# Tuning a minibinder against a DUF2190 family protein

The target is a DUF2190 family protein from *Stomatobaculum longum*.

Target sequence: MTAMYEMRGEALDYKNETSADIKAGDIVTLGNKRIAVAGSDIDKNEVGAVHVTGVFAMPKKTASDVIAMGVPLFWDATGIALSGTVEAGYAAAASKAGELTVKVKLVG

Starting binder: MTEEEADEMFENFKRELEEMGPEEMRRLAEALFEELLAEAEGGSPETRELKEKLVARMRAELEEMMRRNQ

Backbone model:
């Protein structure tokens, strides 16, 4: 059996099976393994596109974290952390202590 | 936390605020303030005082920049 080309995969269809509406720009999780960013509003039980590539500024869970470019990053419910089980990607640029965000390159 | 670390954190916060704009950062900044104050309650009296002062400085800077961008 061989694989067949489907699409570039920069965005995926995502069904919102949560109890809340999703707004464009919201961070969503895929199977509790990695994150994506909603490309549009996605009401409950609707399907919308989520970005799995690109660089996004995302809140740090701990603003005092010093993050070097290239460091692997994780999503911890409310912010980007230096460890965890939900993969976010890696730092596209350094983020200094006291900065509220880090630029995350999604792995896709 | 040392005073030098708090000063450095404030300067980095201020620089990011200038680059991204205070309106986009307002909600994120308030979440940071809540986090620092919660951490302060779990720390030594010296650490609590430093974090409370840091939050006060950051709030003042945010409010100043919000006023300037009206």
């Amino acid at each position: 059996m061989t694989a067949m080309y489907e699409m570039r995969g920069e965005a995926l269809d995502y069904k919102n099976e949560t109890s809340a509406d999703i707004k464009a720009g919201d961070i969503v999780t895929l199977g509790n393994k990695r994150i994506a960013v909603a490309g549009s509003d996605i009401d409950k039980n609707e399907v919308g596109a989520v970005h799995v590539t690109g660089v996004f500024a995302m809140p740090k869970k701990t603003a005092s974290d010093v993050i070097a470019m290239g460091v692997p990053l994780f999503w911890d419910a409310t912010g980007i952390a230096l460890s965890g089980t939900v993969e976010a990607g890696y730092a596209a640029a350094a983020s200094k202590a006291g900065e509220l965000t880090v630029k995350v390159k999604l792995v896709g | 936390m040392t005073e030098e670390e708090a000063d450095e954190m404030f300067e980095n916060f201020k620089r990011e605020l200038e680059e991204m704009g205070p309106e986009e950062m307002r909600r994120l900044a308030e979440a940071l303030f809540e986090e620092l104050l919660a951490e302060a309650e779990g720390g030594s009296p010296e650490t609590r005082e430093l974090k409370e002062k840091l939050v006060a400085r950051m709030r003042a800077e945010l409010e100043e920049m919000m006023r300037r961008n009206q």

All structures and binding effects described here were computed, not measured.

## 1. L28E + E35L

Given L28E + E35L, the mutant was expected to bind far more weakly than the starting design, which remained the template. Binder Leu28 had rested against target Pro59 and Leu100, while binder Glu35 only grazed the surface. The mutant could not be placed reliably, perhaps because it brought a charge to that nonpolar patch.

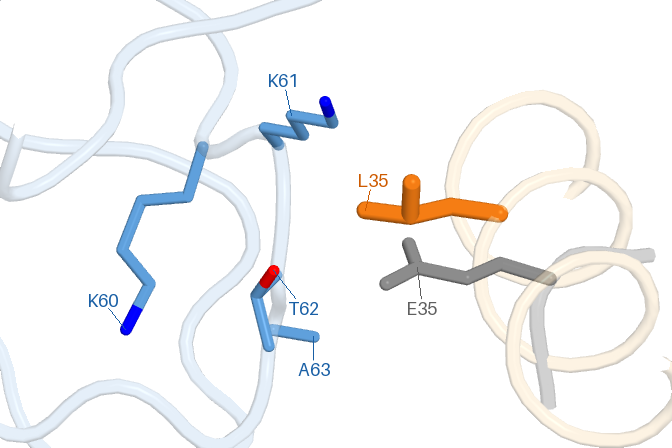
E35L beside target Lys61, Thr62 and Ala63, with the old side chain gray, the new one orange and target residues blue. These views use one predicted model apiece and draw its polar contacts as dashes; only those that persist from model to model count as bonds in the text.

## 2. E16A + E39K

The predicted effect of E16A + E39K on affinity was severely detrimental. Binder Glu16 had hydrogen-bonded to target Thr101 and to the backbone of Leu100 and Thr101, which alanine's methyl group cannot do. No dependable complex emerged, but as binder Glu39 had no lasting contact, E16A seemed the likelier cause.

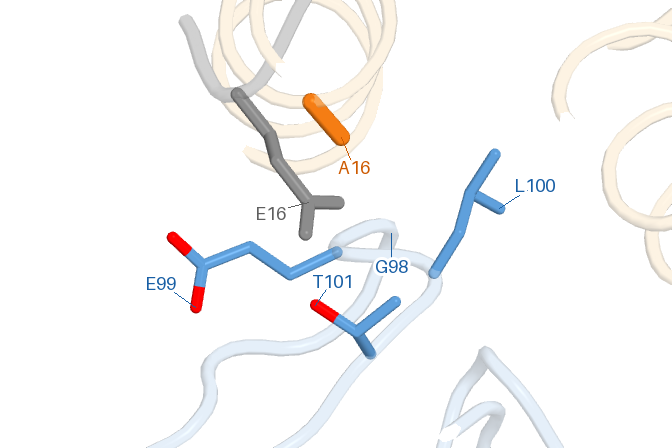
E16A near target Glu99, Leu100 and Thr101.

## 3. L32F + E35Q

Placed in the template, L32F + E35Q seemed highly favorable to predicted binding, and both mutations were kept. Binder Phe32 met target Ala63 and Leu100 as leucine had, but offered a broader surface. Binder Gln35 turned a glancing touch into packing against target Thr62 and a hydrogen bond to the Ala63 backbone. Either change could have helped.

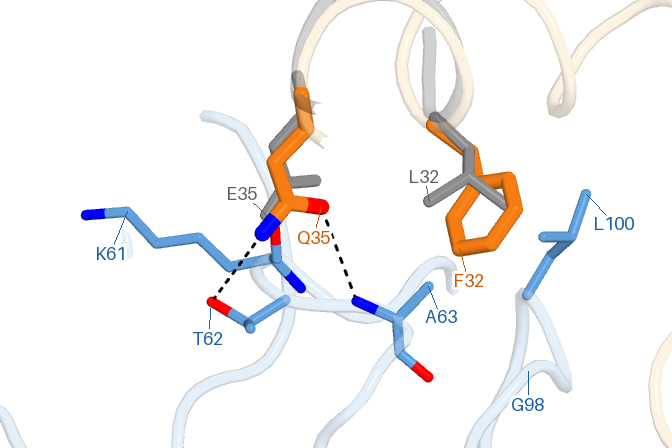
L32F + E35Q with target Thr62, Ala63 and Leu100.

## 4. E8V + N12W

After E8V + N12W, the binder was predicted to show a large loss in affinity. Binder Glu8 had only brushed target Ala97, whereas binder Asn12 hydrogen-bonded to that residue's backbone and lay against target Lys96. The mutant's placement was uncertain, but bulky tryptophan may be a poor substitute for a small amide here.

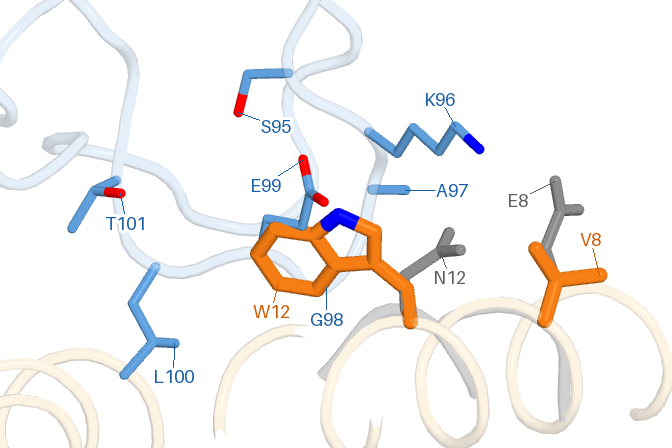
E8V + N12W laid onto the template's pose, near target Lys96, Ala97 and Gly98.

## 5. E16R + Q35L

Relative to the template, E16R + Q35L was predicted to strongly disfavor complex formation. Binder Glu16 and Gln35 had both hydrogen-bonded to the target's backbone. Arginine donates hydrogen bonds where glutamate accepts them, and leucine's side chain makes none, which may explain why no convincing complex formed.

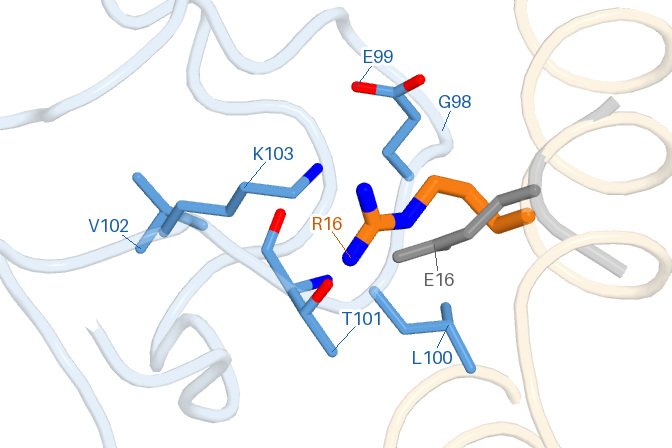
E16R laid onto the template's pose, near target Glu99, Leu100, Thr101 and Lys103.

## 6. R15Y + F32M

With R15Y + F32M, the mutant was expected to fall short of the template in binding. Binder Tyr15 removed a positive charge near target Lys96 but found no stable partner. Binder Met32 still reached target Ala63 and Leu100, though binder Leu28 lost touch with Leu100. Flexible methionine may have supported this cluster less well than phenylalanine.

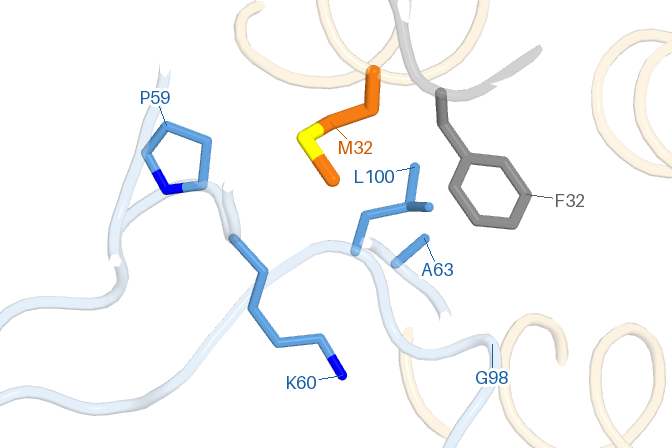
F32M among target Pro59, Ala63 and Leu100.

## 7. M9H + F13Y

The computed effect of M9H + F13Y on affinity was very harmful. Binder Met9 had lain across target Ser64, Ala97 and Gly98, and binder Phe13 against target Leu100. Both mutations added polarity at packing positions, but without a trustworthy complex their effects could not be separated.

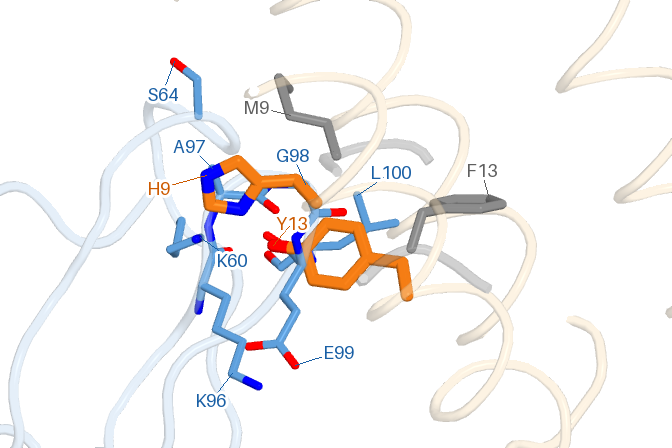
M9H + F13Y laid onto the template's pose, near target Ser64, Ala97, Gly98 and Leu100.

## 8. N12H + Q35Y

After N12H + Q35Y, predicted affinity fell steeply. The binder's Asn12 and Gln35 had hydrogen-bonded to the backbone of target Ala97 and Ala63, respectively. The mutant found no clear binding position, possibly because rigid rings could not reproduce the geometry of those amides.

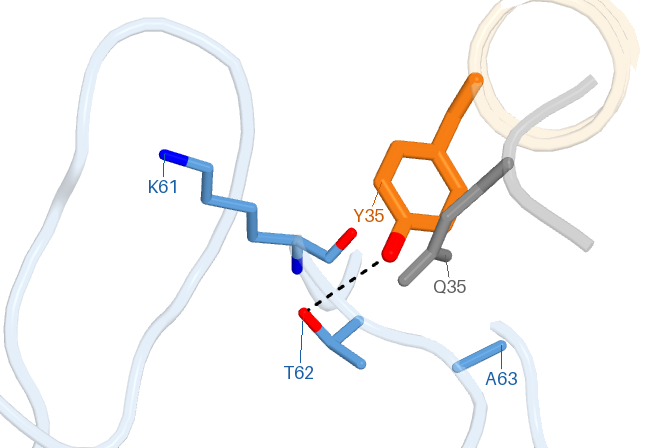
Q35Y beside target Lys61, Thr62 and Ala63.

## 9. R15Q + E16L

In the template, R15Q + E16L appeared highly unfavorable to modelled binding. Neutralizing binder Arg15 should have eased repulsion from target Lys96, but leucine could not supply binder Glu16's hydrogen bonds to target Leu100 and Thr101. That cost may have dominated, though the complex was too uncertain to tell.

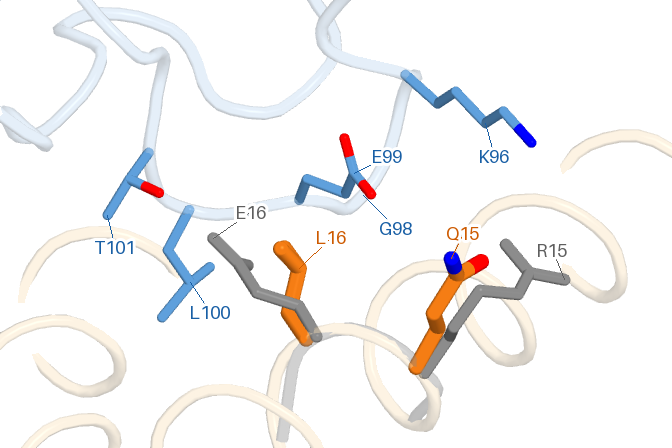
R15Q + E16L laid onto the template's pose, near target Lys96, Leu100 and Thr101.

## 10. M9T + F32W

Compared with the template, M9T + F32W was predicted to greatly hinder complex formation. Threonine has less reach than binder Met9, and tryptophan may have overfilled binder Phe32's place beside target Ala63 and Leu100. There was no reliable structure to check either idea against.

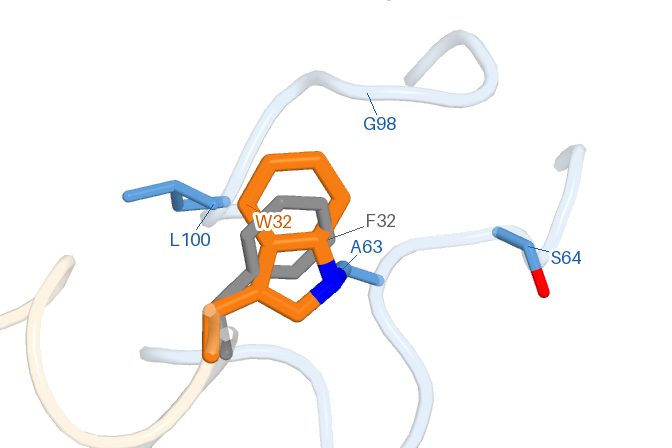
F32W near target Ala63, Ser64, Gly98 and Leu100.

## 11. A31R + E34G

Given A31R + E34G, the mutant was expected to surpass the template in binding, and it became the new template. Binder Ala31 had made no lasting contact, but the long Arg31 hydrogen-bonded to the backbone of target Lys60 and Thr78 and leaned on Thr78. Arginine is a good donor for backbone carbonyls and probably drove the gain, since binder position 34 had no consistent contact before or after.

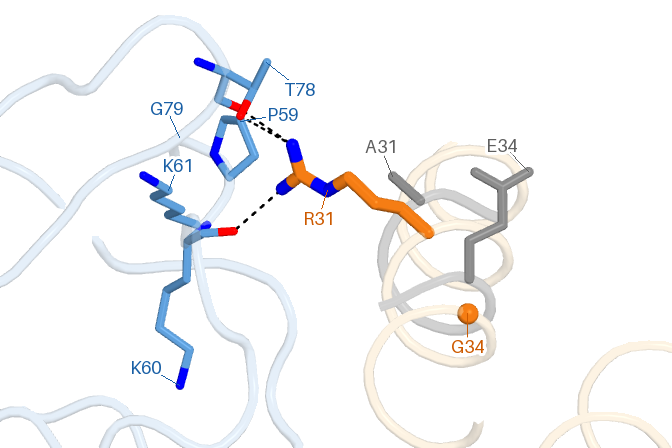
A31R + E34G with target Lys60, Lys61 and Thr78.

## 12. E16D + L28F

The expected effect of E16D + L28F on affinity was strongly detrimental. Aspartate kept binder Glu16's charge but shortened its reach, while phenylalanine added bulk where binder Leu28 met target Pro59 and Leu100. Either could explain why the mutant had no well-defined place on the target.

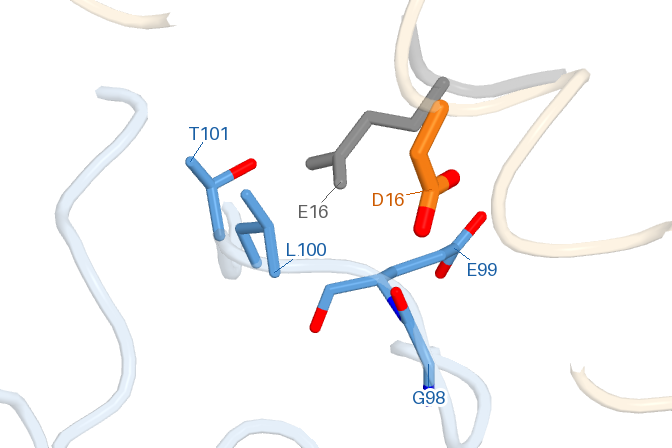
E16D laid onto the template's pose, near target Glu99, Leu100 and Thr101.

## 13. M9E + R31F

Introduced into the template, M9E + R31F seemed very unfavorable to predicted binding. Phenylalanine could not replace binder Arg31's hydrogen bonds to target Lys60 and Thr78, and glutamate put a charge where binder Met9 had packed. No credible complex resulted, and both changes were plausible causes.

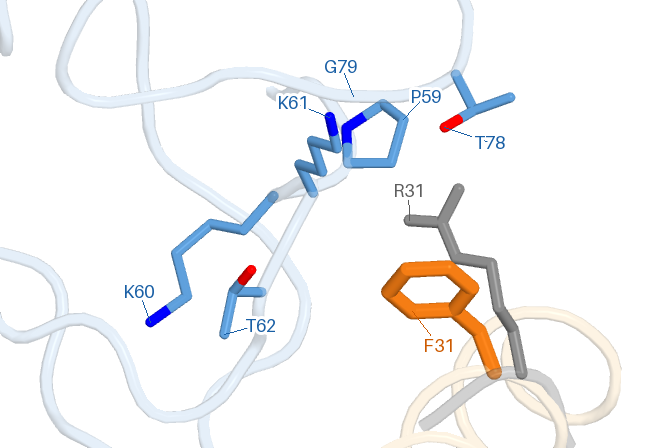
R31F laid onto the template's pose, near target Lys60, Lys61 and Thr78.

## 14. L28I + A29R

After L28I + A29R, the binder was expected to lose affinity. Binder Ile28 held target Leu100 but let go of Pro59, and binder Arg29 found no steady partner. Binder Met25 also lost target Leu100, and binder Arg31 gave up its bond to target Lys60 and its packing against Thr78. A new contact between binder Glu39 and target Thr62 apparently did not compensate.

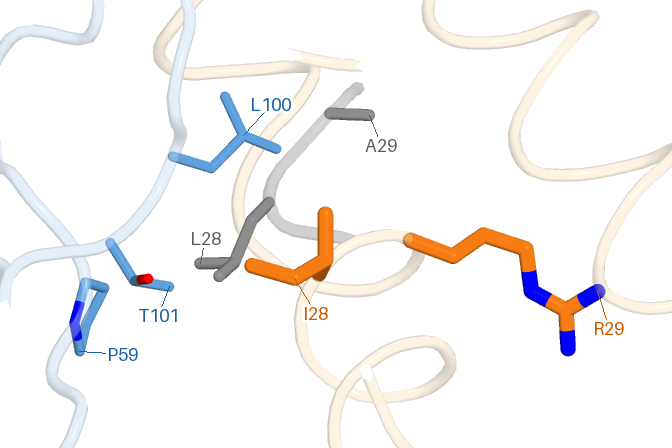
L28I + A29R with target Pro59, Leu100 and Thr101.

## 15. F13Y + E16S

Relative to the template, F13Y + E16S was predicted to favor complex formation, and both mutations were carried forward. Binder Tyr13 stayed against target Leu100. Binder Ser16 kept the hydrogen bond to that residue's backbone and the contact with target Glu99, but dropped the bonds to Thr101.

Elsewhere, binder Glu19 gained a salt bridge to target Lys103, binder Met20 reached target Ala57, and binder Asn12 met target Gly98, while binder Met9 left target Ser64 and Gly98. The small serine may have let the helix resettle while staying anchored. Tyrosine's acceptance here also cast suspicion on M9H in mutant 7.

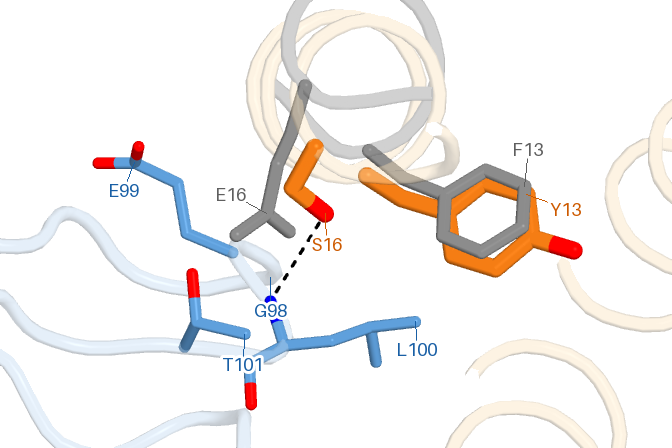
F13Y + E16S with target Glu99, Leu100 and Thr101.

## 16. M9F + Y13F

With M9F + Y13F, the mutant was expected to fall far short of the template in binding. Binder Phe9 spread beyond target Ala97 to Ala63, Ser64 and Gly98, binder Phe13 stayed on target Leu100, and extra packing appeared nearby. However, binder Glu19 lost its salt bridge to target Lys103, and binder Met20 left target Ala57 and Met58. Those losses may have outweighed the gains.

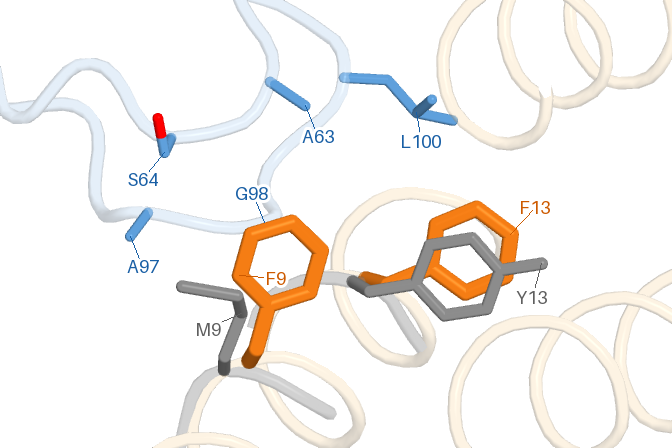
M9F + Y13F with target Ala63, Ser64, Ala97, Gly98 and Leu100.

## What this target wants

The best design was mutant 15, carrying F13Y + E16S + A31R + L32F + E34G + E35Q. It was predicted to bind far better than the start, with a confidently modelled interface.

Final binder: MTEEEADEMFENYKRSLEEMGPEEMRRLAERFFGQLLAEAEGGSPETRELKEKLVARMRAELEEMMRRNQ

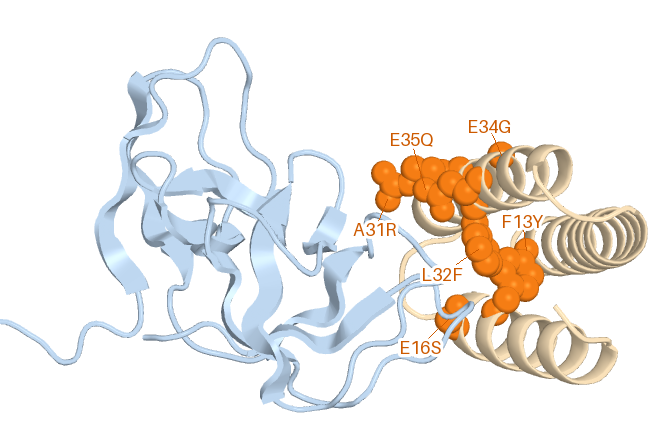
The final complex, with the target pale blue, the binder pale orange and side chains that differ from the start as orange spheres.

The predictions favor a largely nonpolar cluster around target Leu100, built from binder Tyr13, Met25, Leu28 and Phe32. Leucine at 28 also reached target Pro59, and designs with phenylalanine at 32 fared best.

Around that cluster, they favor polar side chains that bond to the target's loop backbone. In the final model, binder Asn12 bonded to target Ala97, binder Ser16 to target Leu100, binder Arg31 to target Lys60 and Thr78, and binder Gln35 to target Lys61 rather than Ala63. At the edge, an acid at binder position 19 suited target Lys103, and methionine at 20 covered target Ala57, Met58 and Thr101.

Because mutations came in pairs, the warnings are tentative. The predictions argue against replacing the binder's hydrogen-bonding side chains with rings or nonpolar groups, putting arginine or aspartate at 16, changing binder Met9 or Leu28, or adding packing at the expense of the edge contacts.